Our target is a protein containing an N-acetyltransferase domain. The site we are looking at is a partly hydrophobic surface, bordered by charged side chains, where helices, strands and loops meet.

The target sequence is: MSHFDMLVKLYELDTNLNCIDKLKEEKVIIRKPIAPEKSVILNWIKGNFAQAWANEAEVAFMNSPKSIFIATKENKLIGFACYDATVLNFFGPTGVCESTRGLGVGKALLKACLVDMKLKGYAYAIIGAVGPAEFYEKAVGAVKIENSWPGAYRDMLK

We start from this 66-residue minibinder: SEAENERLRALIRLAKAMLERGLFNSYEAREAIMRIRRFLRVFNVDDPEVVLEAIEFIRELRRAFR

Structure prediction before any mutation:
Amino acid sequence: MSHFDMLVKLYELDTNLNCIDKLKEEKVIIRKPIAPEKSVILNWIKGNFAQAWANEAEVAFMNSPKSIFIATKENKLIGFACYDATVLNFFGPTGVCESTRGLGVGKALLKACLVDMKLKGYAYAIIGAVGPAEFYEKAVGAVKIENSWPGAYRDMLK
Amino acid sequence: SEAENERLRALIRLAKAMLERGLFNSYEAREAIMRIRRFLRVFNVDDPEVVLEAIEFIRELRRAFR
Repeated sequence: MSHFDMLVKLYELDTNLNCIDKLKEEKVIIRKPIAPEKSVILNWIKGNFAQAWANEAEVAFMNSPKSIFIATKENKLIGFACYDATVLNFFGPTGVCESTRGLGVGKALLKACLVDMKLKGYAYAIIGAVGPAEFYEKAVGAVKIENSWPGAYRDMLK
Repeated sequence: SEAENERLRALIRLAKAMLERGLFNSYEAREAIMRIRRFLRVFNVDDPEVVLEAIEFIRELRRAFR
């Protein structure tokens, strides 16, 4: 399956946050990090995913206000999601520790980012270089943007 | 107008829901205040109860995030 970007109409976004509330029952907290946590978070992202994602997460961490959320379980980092990182208006990168998959952490992180974007006044969000299209469609009503690859990643140095 | 009143109510409800869940800090509170104030200036929010709710929420945010 080829890569593509997806569009979310934030003005139609379901802003119900029950997915975040349910995670508290599993001792999972969704929150924005604070400045002293920078190296721990970025090192975790590099170790569990990739340096490129750590670079993008650093951009999100340095934004004002911060445009990164983390997920913790029993005070251990288990996931993250960014927006305004790769480029402005984009959601991503995002990742969840494989051992905690199935709890709905990915959806909660996605929703947290999108409602934060909606609060800031964005009408749309772009989900860049999508892998699991059905996840985004079911979770937040995302729709494919035709002919969007390589898009913002065109001629990116590797 | 009724549409504009409801749009401001929806913005306030979203901000409250996020605040209750710890999804923003003092910077986001300042942004929410500025956006609510801009809405009151730019749009025709004509229901006095909606205007009062907005003003009281702004005061709540300022107290919580000085």

The binder's first helix lies against the target's Thr15, Leu17, Asp21, Val115 and Leu119. A loop reaches the target's Ile30 and Phe69, and the second helix meets its Lys32, Pro65 and Lys120. Every structure and every shift in binding here is computed, and none has been checked by experiment.

## Step 1

Here is the binder carrying p.Asn25Asp + p.Glu31Trp, which is predicted to outperform the starting design. Neither position had a steady contact before. Now Asp25, in the loop, rests against the target's Lys32, a suitable neighbour for an acid. Trp31, on the second helix, lays its broad ring on the target's Lys120 and hydrogen-bonds to that residue's backbone. Either could explain the gain, and both enter the parent sequence, our best design so far.

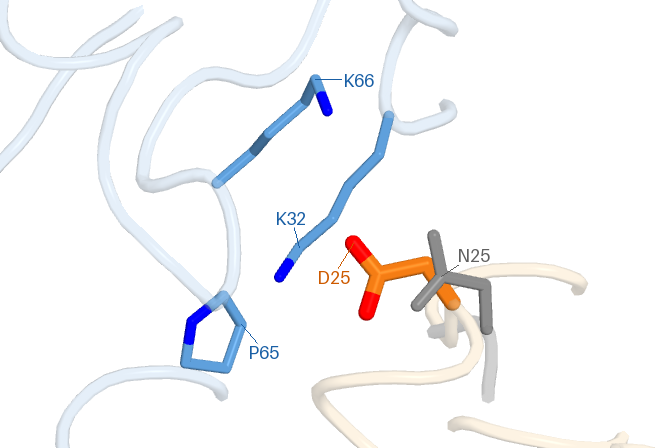
The p.Asn25Asp site near the target's Lys32, Pro65 and Lys66, with the old side chain gray, the new one orange and target residues blue. The close-ups each come from a single predicted structure, whose polar contacts are dashed; the text counts only contacts that most of the models share.

## Step 2

For p.Arg21Tyr + p.Leu23Met + p.Glu28Tyr, the computed change in binding is a large decrease. In the parent, Arg21 and Glu28 form salt bridges with the target's Asp21 and Lys32, while Leu23 sits on its Ile30 and Phe69. Tyrosine can replace neither charge, which may be the trouble, but the variant has no reliable placement to inspect. We keep the parent.

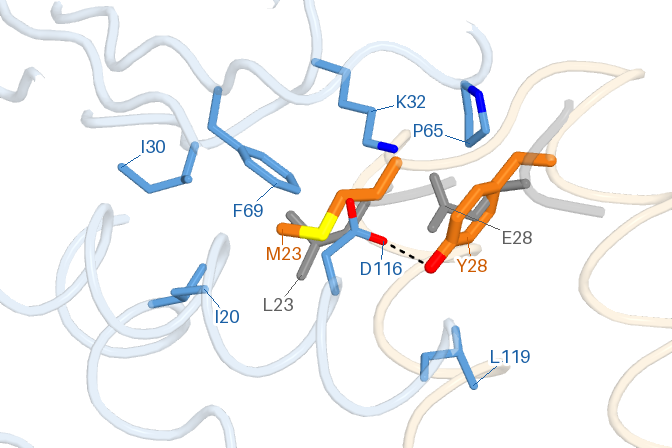
The p.Glu28Tyr and p.Leu23Met sites with the target's Ile30, Lys32, Pro65 and Phe69.

## Step 3

The predicted effect of p.Ala10Glu + p.Ala17Lys + p.Tyr27Ala, judged against the parent sequence, is an improvement. On the first helix, Ala17 only grazed the target's Leu17, whereas the longer lysine hydrogen-bonds to its Thr15. Ala27 gives up the tyrosine's contact with the target's Ser64 but keeps Pro65, and neighbouring Glu28 now reaches the target's Leu119. Glu10 has no steady partner here. All three changes carry forward.

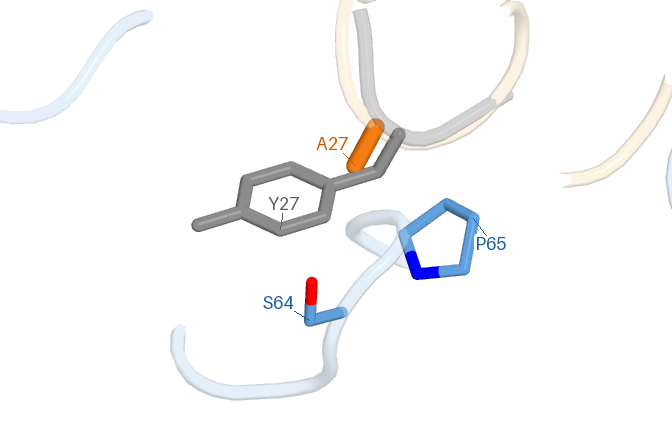
The p.Tyr27Ala site beside the target's Ser64 and Pro65.

## Step 4

As a result of p.Lys17Glu, predicted affinity is lost. The hydrogen bond to the target's Thr15 disappears, as does Glu28's contact with the target's Leu119. Glutamate finds no replacement partner, so lysine's reach and donor group probably matter. Lys17 stays.

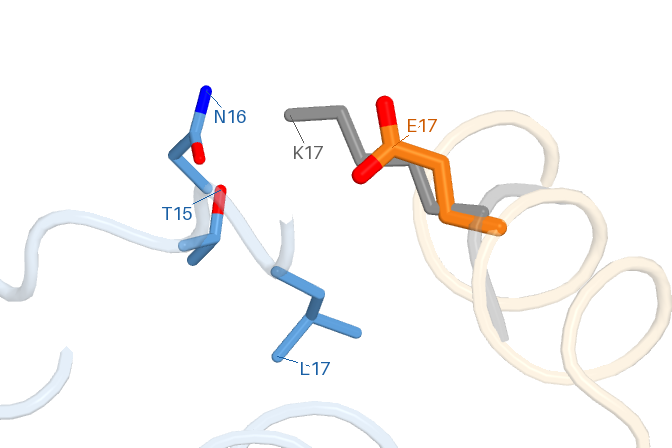
The p.Lys17Glu site with the target's Thr15, Asn16 and Leu17.

## Step 5

Now take the binder carrying p.Leu14Ala, which is modelled to underperform the parent by a wide margin. Leu14, on the first helix, nestles among the target's Thr15, Val115, Lys118 and Leu119. Alanine loses Val115 and Lys118. The binder's Leu11 and Ala15 pick up contact with Leu119, but apparently cannot make up for the missing hydrophobic bulk. We keep leucine.

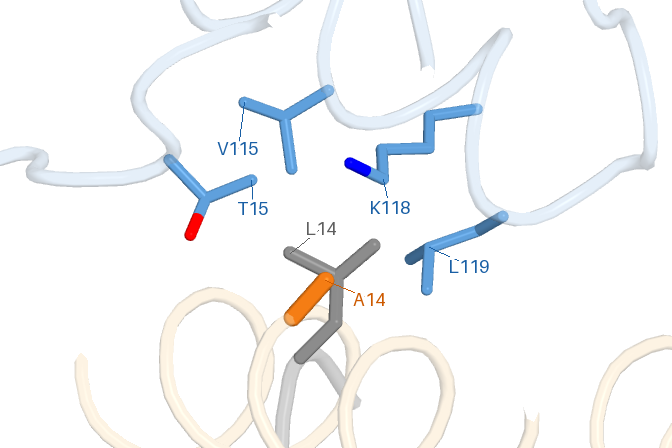
The p.Leu14Ala site among the target's Thr15, Val115, Lys118 and Leu119.

## Step 6

With p.Leu14Arg + p.Met18Leu, computed binding drops steeply, and the model cannot settle on a complex. Arginine would put a positive charge into leucine's hydrophobic seat, beside the target's Lys118. One turn along, the parent's Met18 spans the target's Val115, Asp116 and Leu119, and a branched leucine may fit less well. Neither change is retained.

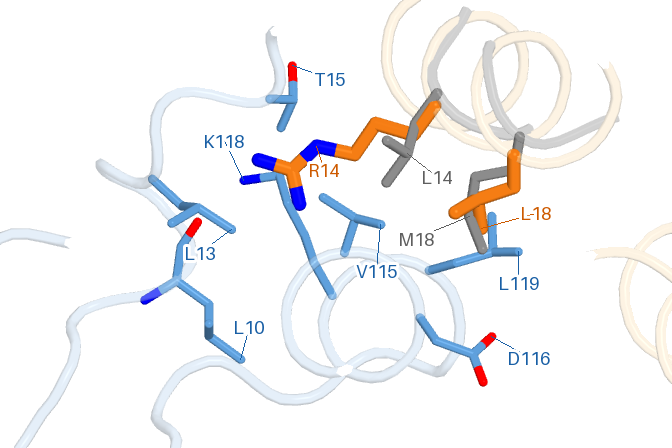
The p.Leu14Arg + p.Met18Leu variant laid onto the parent's pose, near the target's Val115, Lys118 and Leu119.

## Step 7

The expected effect of p.Arg21His + p.Leu23Asp + p.Asp25Met is a large reduction in binding. With no trustworthy arrangement, we reason from the parent. Histidine is a short, mostly neutral substitute in the salt bridge to the target's Asp21. Aspartate at 23 would face the target's nonpolar Ile30 and Phe69. Methionine cannot reproduce Asp25's side-chain polarity, where that residue hydrogen-bonds to the backbone of the target's Lys66. The parent stands.

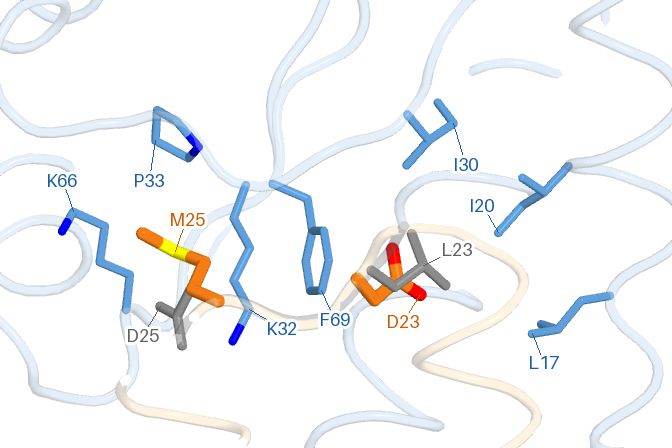
The p.Leu23Asp and p.Asp25Met sites, laid onto the parent's pose, with the target's Ile30, Lys32, Lys66 and Phe69.

## Step 8

Following p.Leu14Gln + p.Arg21Leu + p.Glu28His, much predicted affinity is lost, and the binder's position becomes uncertain. Glutamine makes the hydrophobic contact at 14 polar, while the other changes remove the charges that pair with the target's Asp21 and Lys32. We cannot divide the cost among them, and all are discarded.

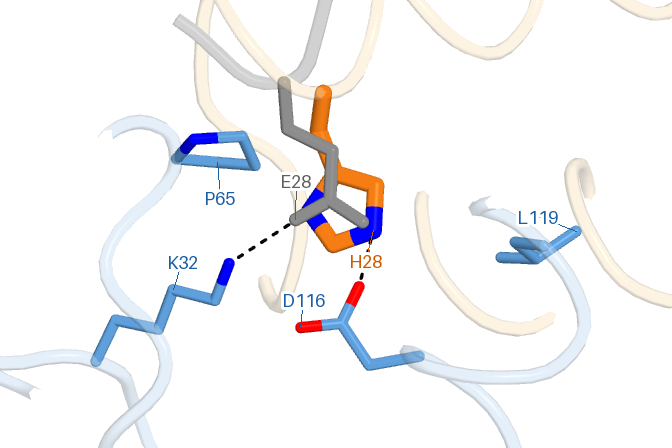
The p.Glu28His site with the target's Lys32, Pro65, Asp116 and Leu119.

## Step 9

Next is the binder carrying p.Leu14Tyr, predicted to bind far less well than the parent. No convincing complex emerges. Alanine seemed too small, and tyrosine's rigid ring may be too large for the space by the target's Val115 and Leu119. Leucine remains.

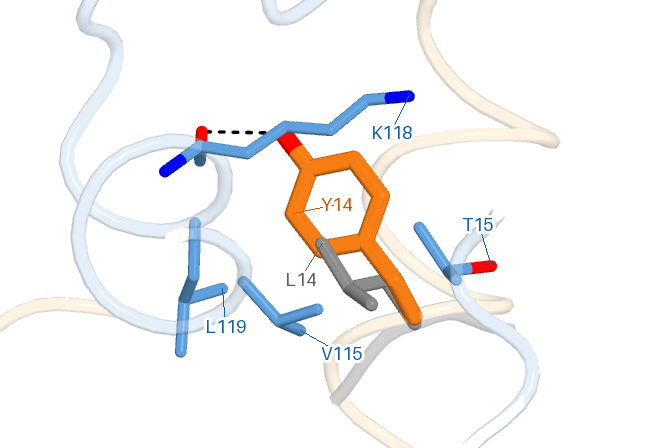
The p.Leu14Tyr site with the target's Thr15, Val115, Lys118 and Leu119.

## Step 10

For p.Asp25Ser + p.Arg35Gly, the calculation gives a sharp decrease in binding, without a dependable pose. Serine removes the negative charge beside the target's Lys32. Glycine removes the side chain of Arg35, which hydrogen-bonds to the backbone of the target's Leu119, and may also loosen the binder's second helix. We take neither forward.

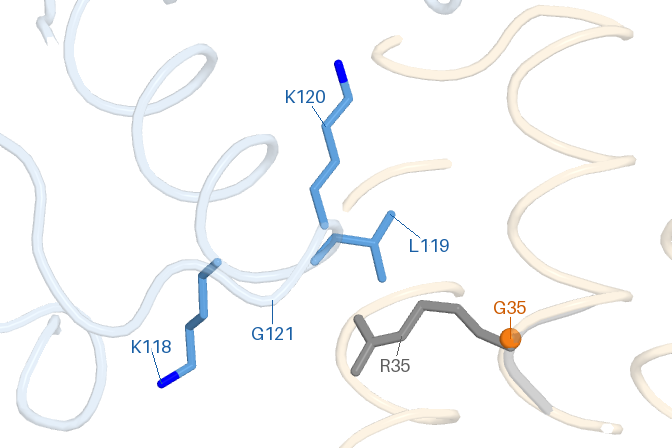
The p.Arg35Gly site, laid onto the parent's pose, beside the target's Leu119 and Lys120.

## Step 11

The modelled effect of p.Leu14Tyr + p.Ala27Val is a large reduction in binding, again with the placement unresolved. Valine adds bulk where Ala27 meets the target's Pro65. Since tyrosine at 14 is enough for such a loss, we learn little about valine. The parent is unchanged.

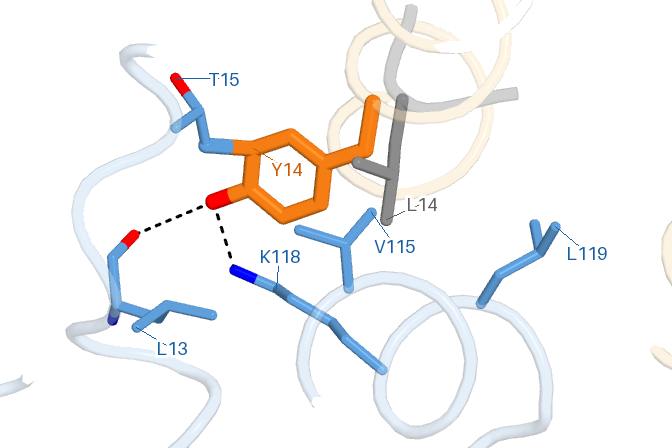
The p.Leu14Tyr site with the target's Leu13, Thr15, Val115 and Leu119.

## Step 12

With p.Leu14Asn + p.Met18Leu, expected affinity falls a long way, and no credible docking remains. Asparagine is near leucine in size, but its amide probably suits the target's Val115 and Leu119 poorly. The change at 18 disturbs the same patch, so the causes stay entangled and we keep the parent.

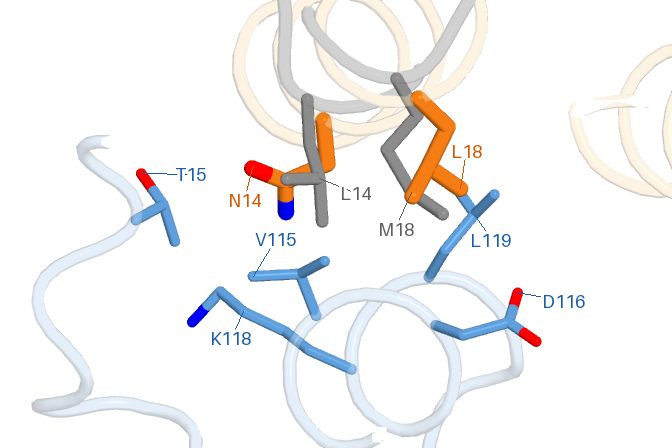
The p.Leu14Asn + p.Met18Leu variant laid onto the parent's pose, near the target's Val115, Asp116 and Leu119.

## Step 13

Consider the binder carrying p.Glu28Asp, which is predicted to outperform the parent by a wide margin. Glu28 paired with the target's Lys32. The shorter aspartate keeps that bridge and adds one to the target's Lys120, still touching Pro65 and still near the like-charged Asp116.

Contacts shift elsewhere too. The binder's Met18 trades the target's Leu119 for Phe69, Lys17 bonds to the backbone of the target's Thr15, and Arg35 loses its hydrogen bond. I infer that the shorter acid lets the interface settle more favorably. This becomes the parent sequence.

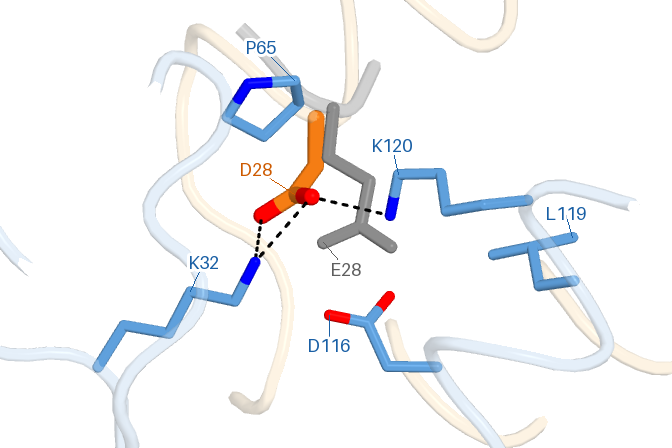
The p.Glu28Asp site with the target's Lys32, Pro65, Asp116 and Lys120.

## Step 14

For p.Leu11Asp + p.Met18Leu + p.Asp25Asn, the predicted change in binding is a large decrease. Leu11 rested on the target's Leu119, which aspartate only brushes. Leu18 keeps the target's Val115 but misses Phe69 and Asp116. Asn25, like the aspartate in this parent, hardly engages the target. The bridge from Asp28 to the target's Lys120 also goes. Thinner hydrophobic packing is a plausible cause, and we keep the parent.

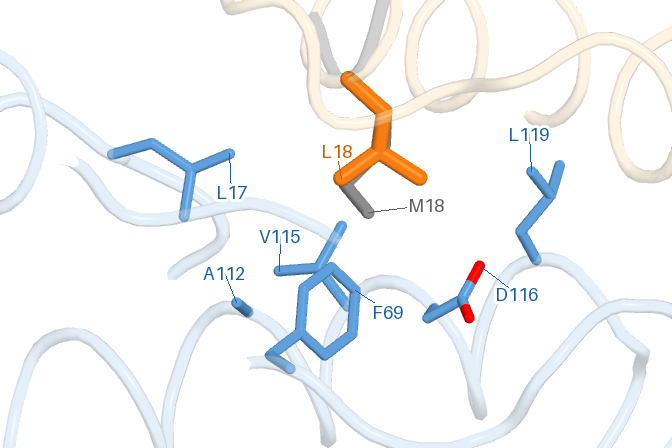
The p.Met18Leu site with the target's Phe69, Val115, Asp116 and Leu119.

## Step 15

The computed effect of p.Leu14Val + p.Asn44Glu is a reduction in binding. Valine is hydrophobic but shorter, and loses the target's Lys118. Lys17 also loses its bond to the backbone of the target's Thr15, although Arg35 regains its own to Leu119. Loop position 44 makes no steady contact either way, so valine is the likelier cause. Neither is kept.

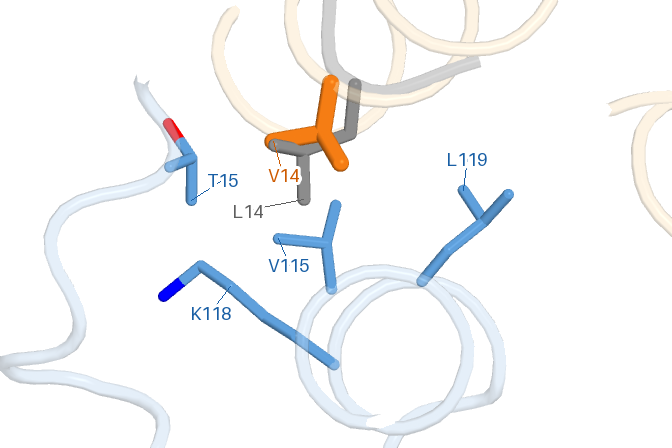
The p.Leu14Val site with the target's Thr15, Val115, Lys118 and Leu119.

## Step 16

As a result of p.Leu11Val + p.Leu14Val, predicted affinity declines. Val11 scarcely reaches the target's Leu119, and Val14 keeps Leu119 but loses Thr15 and Lys118. Arg35's bond returns, while Lys17's bond to the target backbone and Asp28's bridge to Lys120 disappear. Shortening these side chains seems to unsettle the wider interface, so both leucines stay.

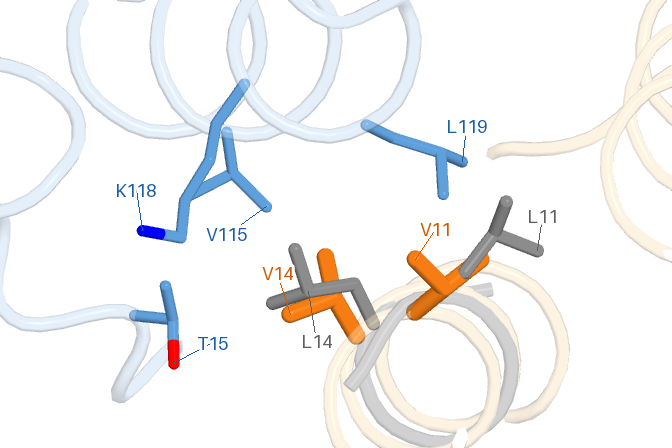
The p.Leu11Val + p.Leu14Val sites with the target's Thr15, Val115, Lys118 and Leu119.

## What the target wants

The best design comes from step 13 and is predicted to bind far better than the start. It carries p.Ala10Glu + p.Ala17Lys + p.Asn25Asp + p.Tyr27Ala + p.Glu28Asp + p.Glu31Trp.

Its sequence is: SEAENERLRELIRLAKKMLERGLFDSADARWAIMRIRRFLRVFNVDDPEVVLEAIEFIRELRRAFR

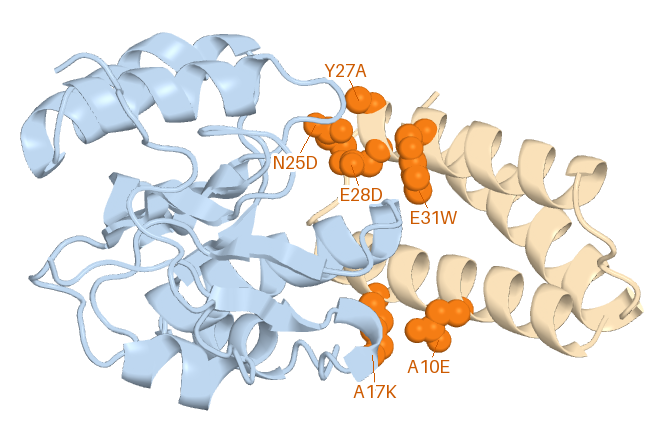
The whole final complex, with the target pale blue, the binder pale orange and side chains that differ from the start as orange spheres.

The predictions favor a hydrophobic centre with well-placed charges around it. Leucine at binder position 14 beside the target's Leu119, a short acid at 28 between its Lys32 and Lys120, and lysine at 17 for its Thr15 have the clearest support, each tested by a lone change.

The other preferences rest on combined changes and modelled contacts. The binder's Leu11, Met18, Leu23 and Phe24 cover the target's nonpolar patch, Trp31 spans its Pro65, Leu119 and Lys120, and a small Ala27 suffices against Pro65. At the edges, Arg21 pairs with the target's Asp21, and in the final model Glu10 pairs with its Lys118.

The predictions argue against smaller, aromatic or polar replacements at 14, an acid at 17, and combinations that thin the hydrophobic packing or strip the charges from 21 and 28.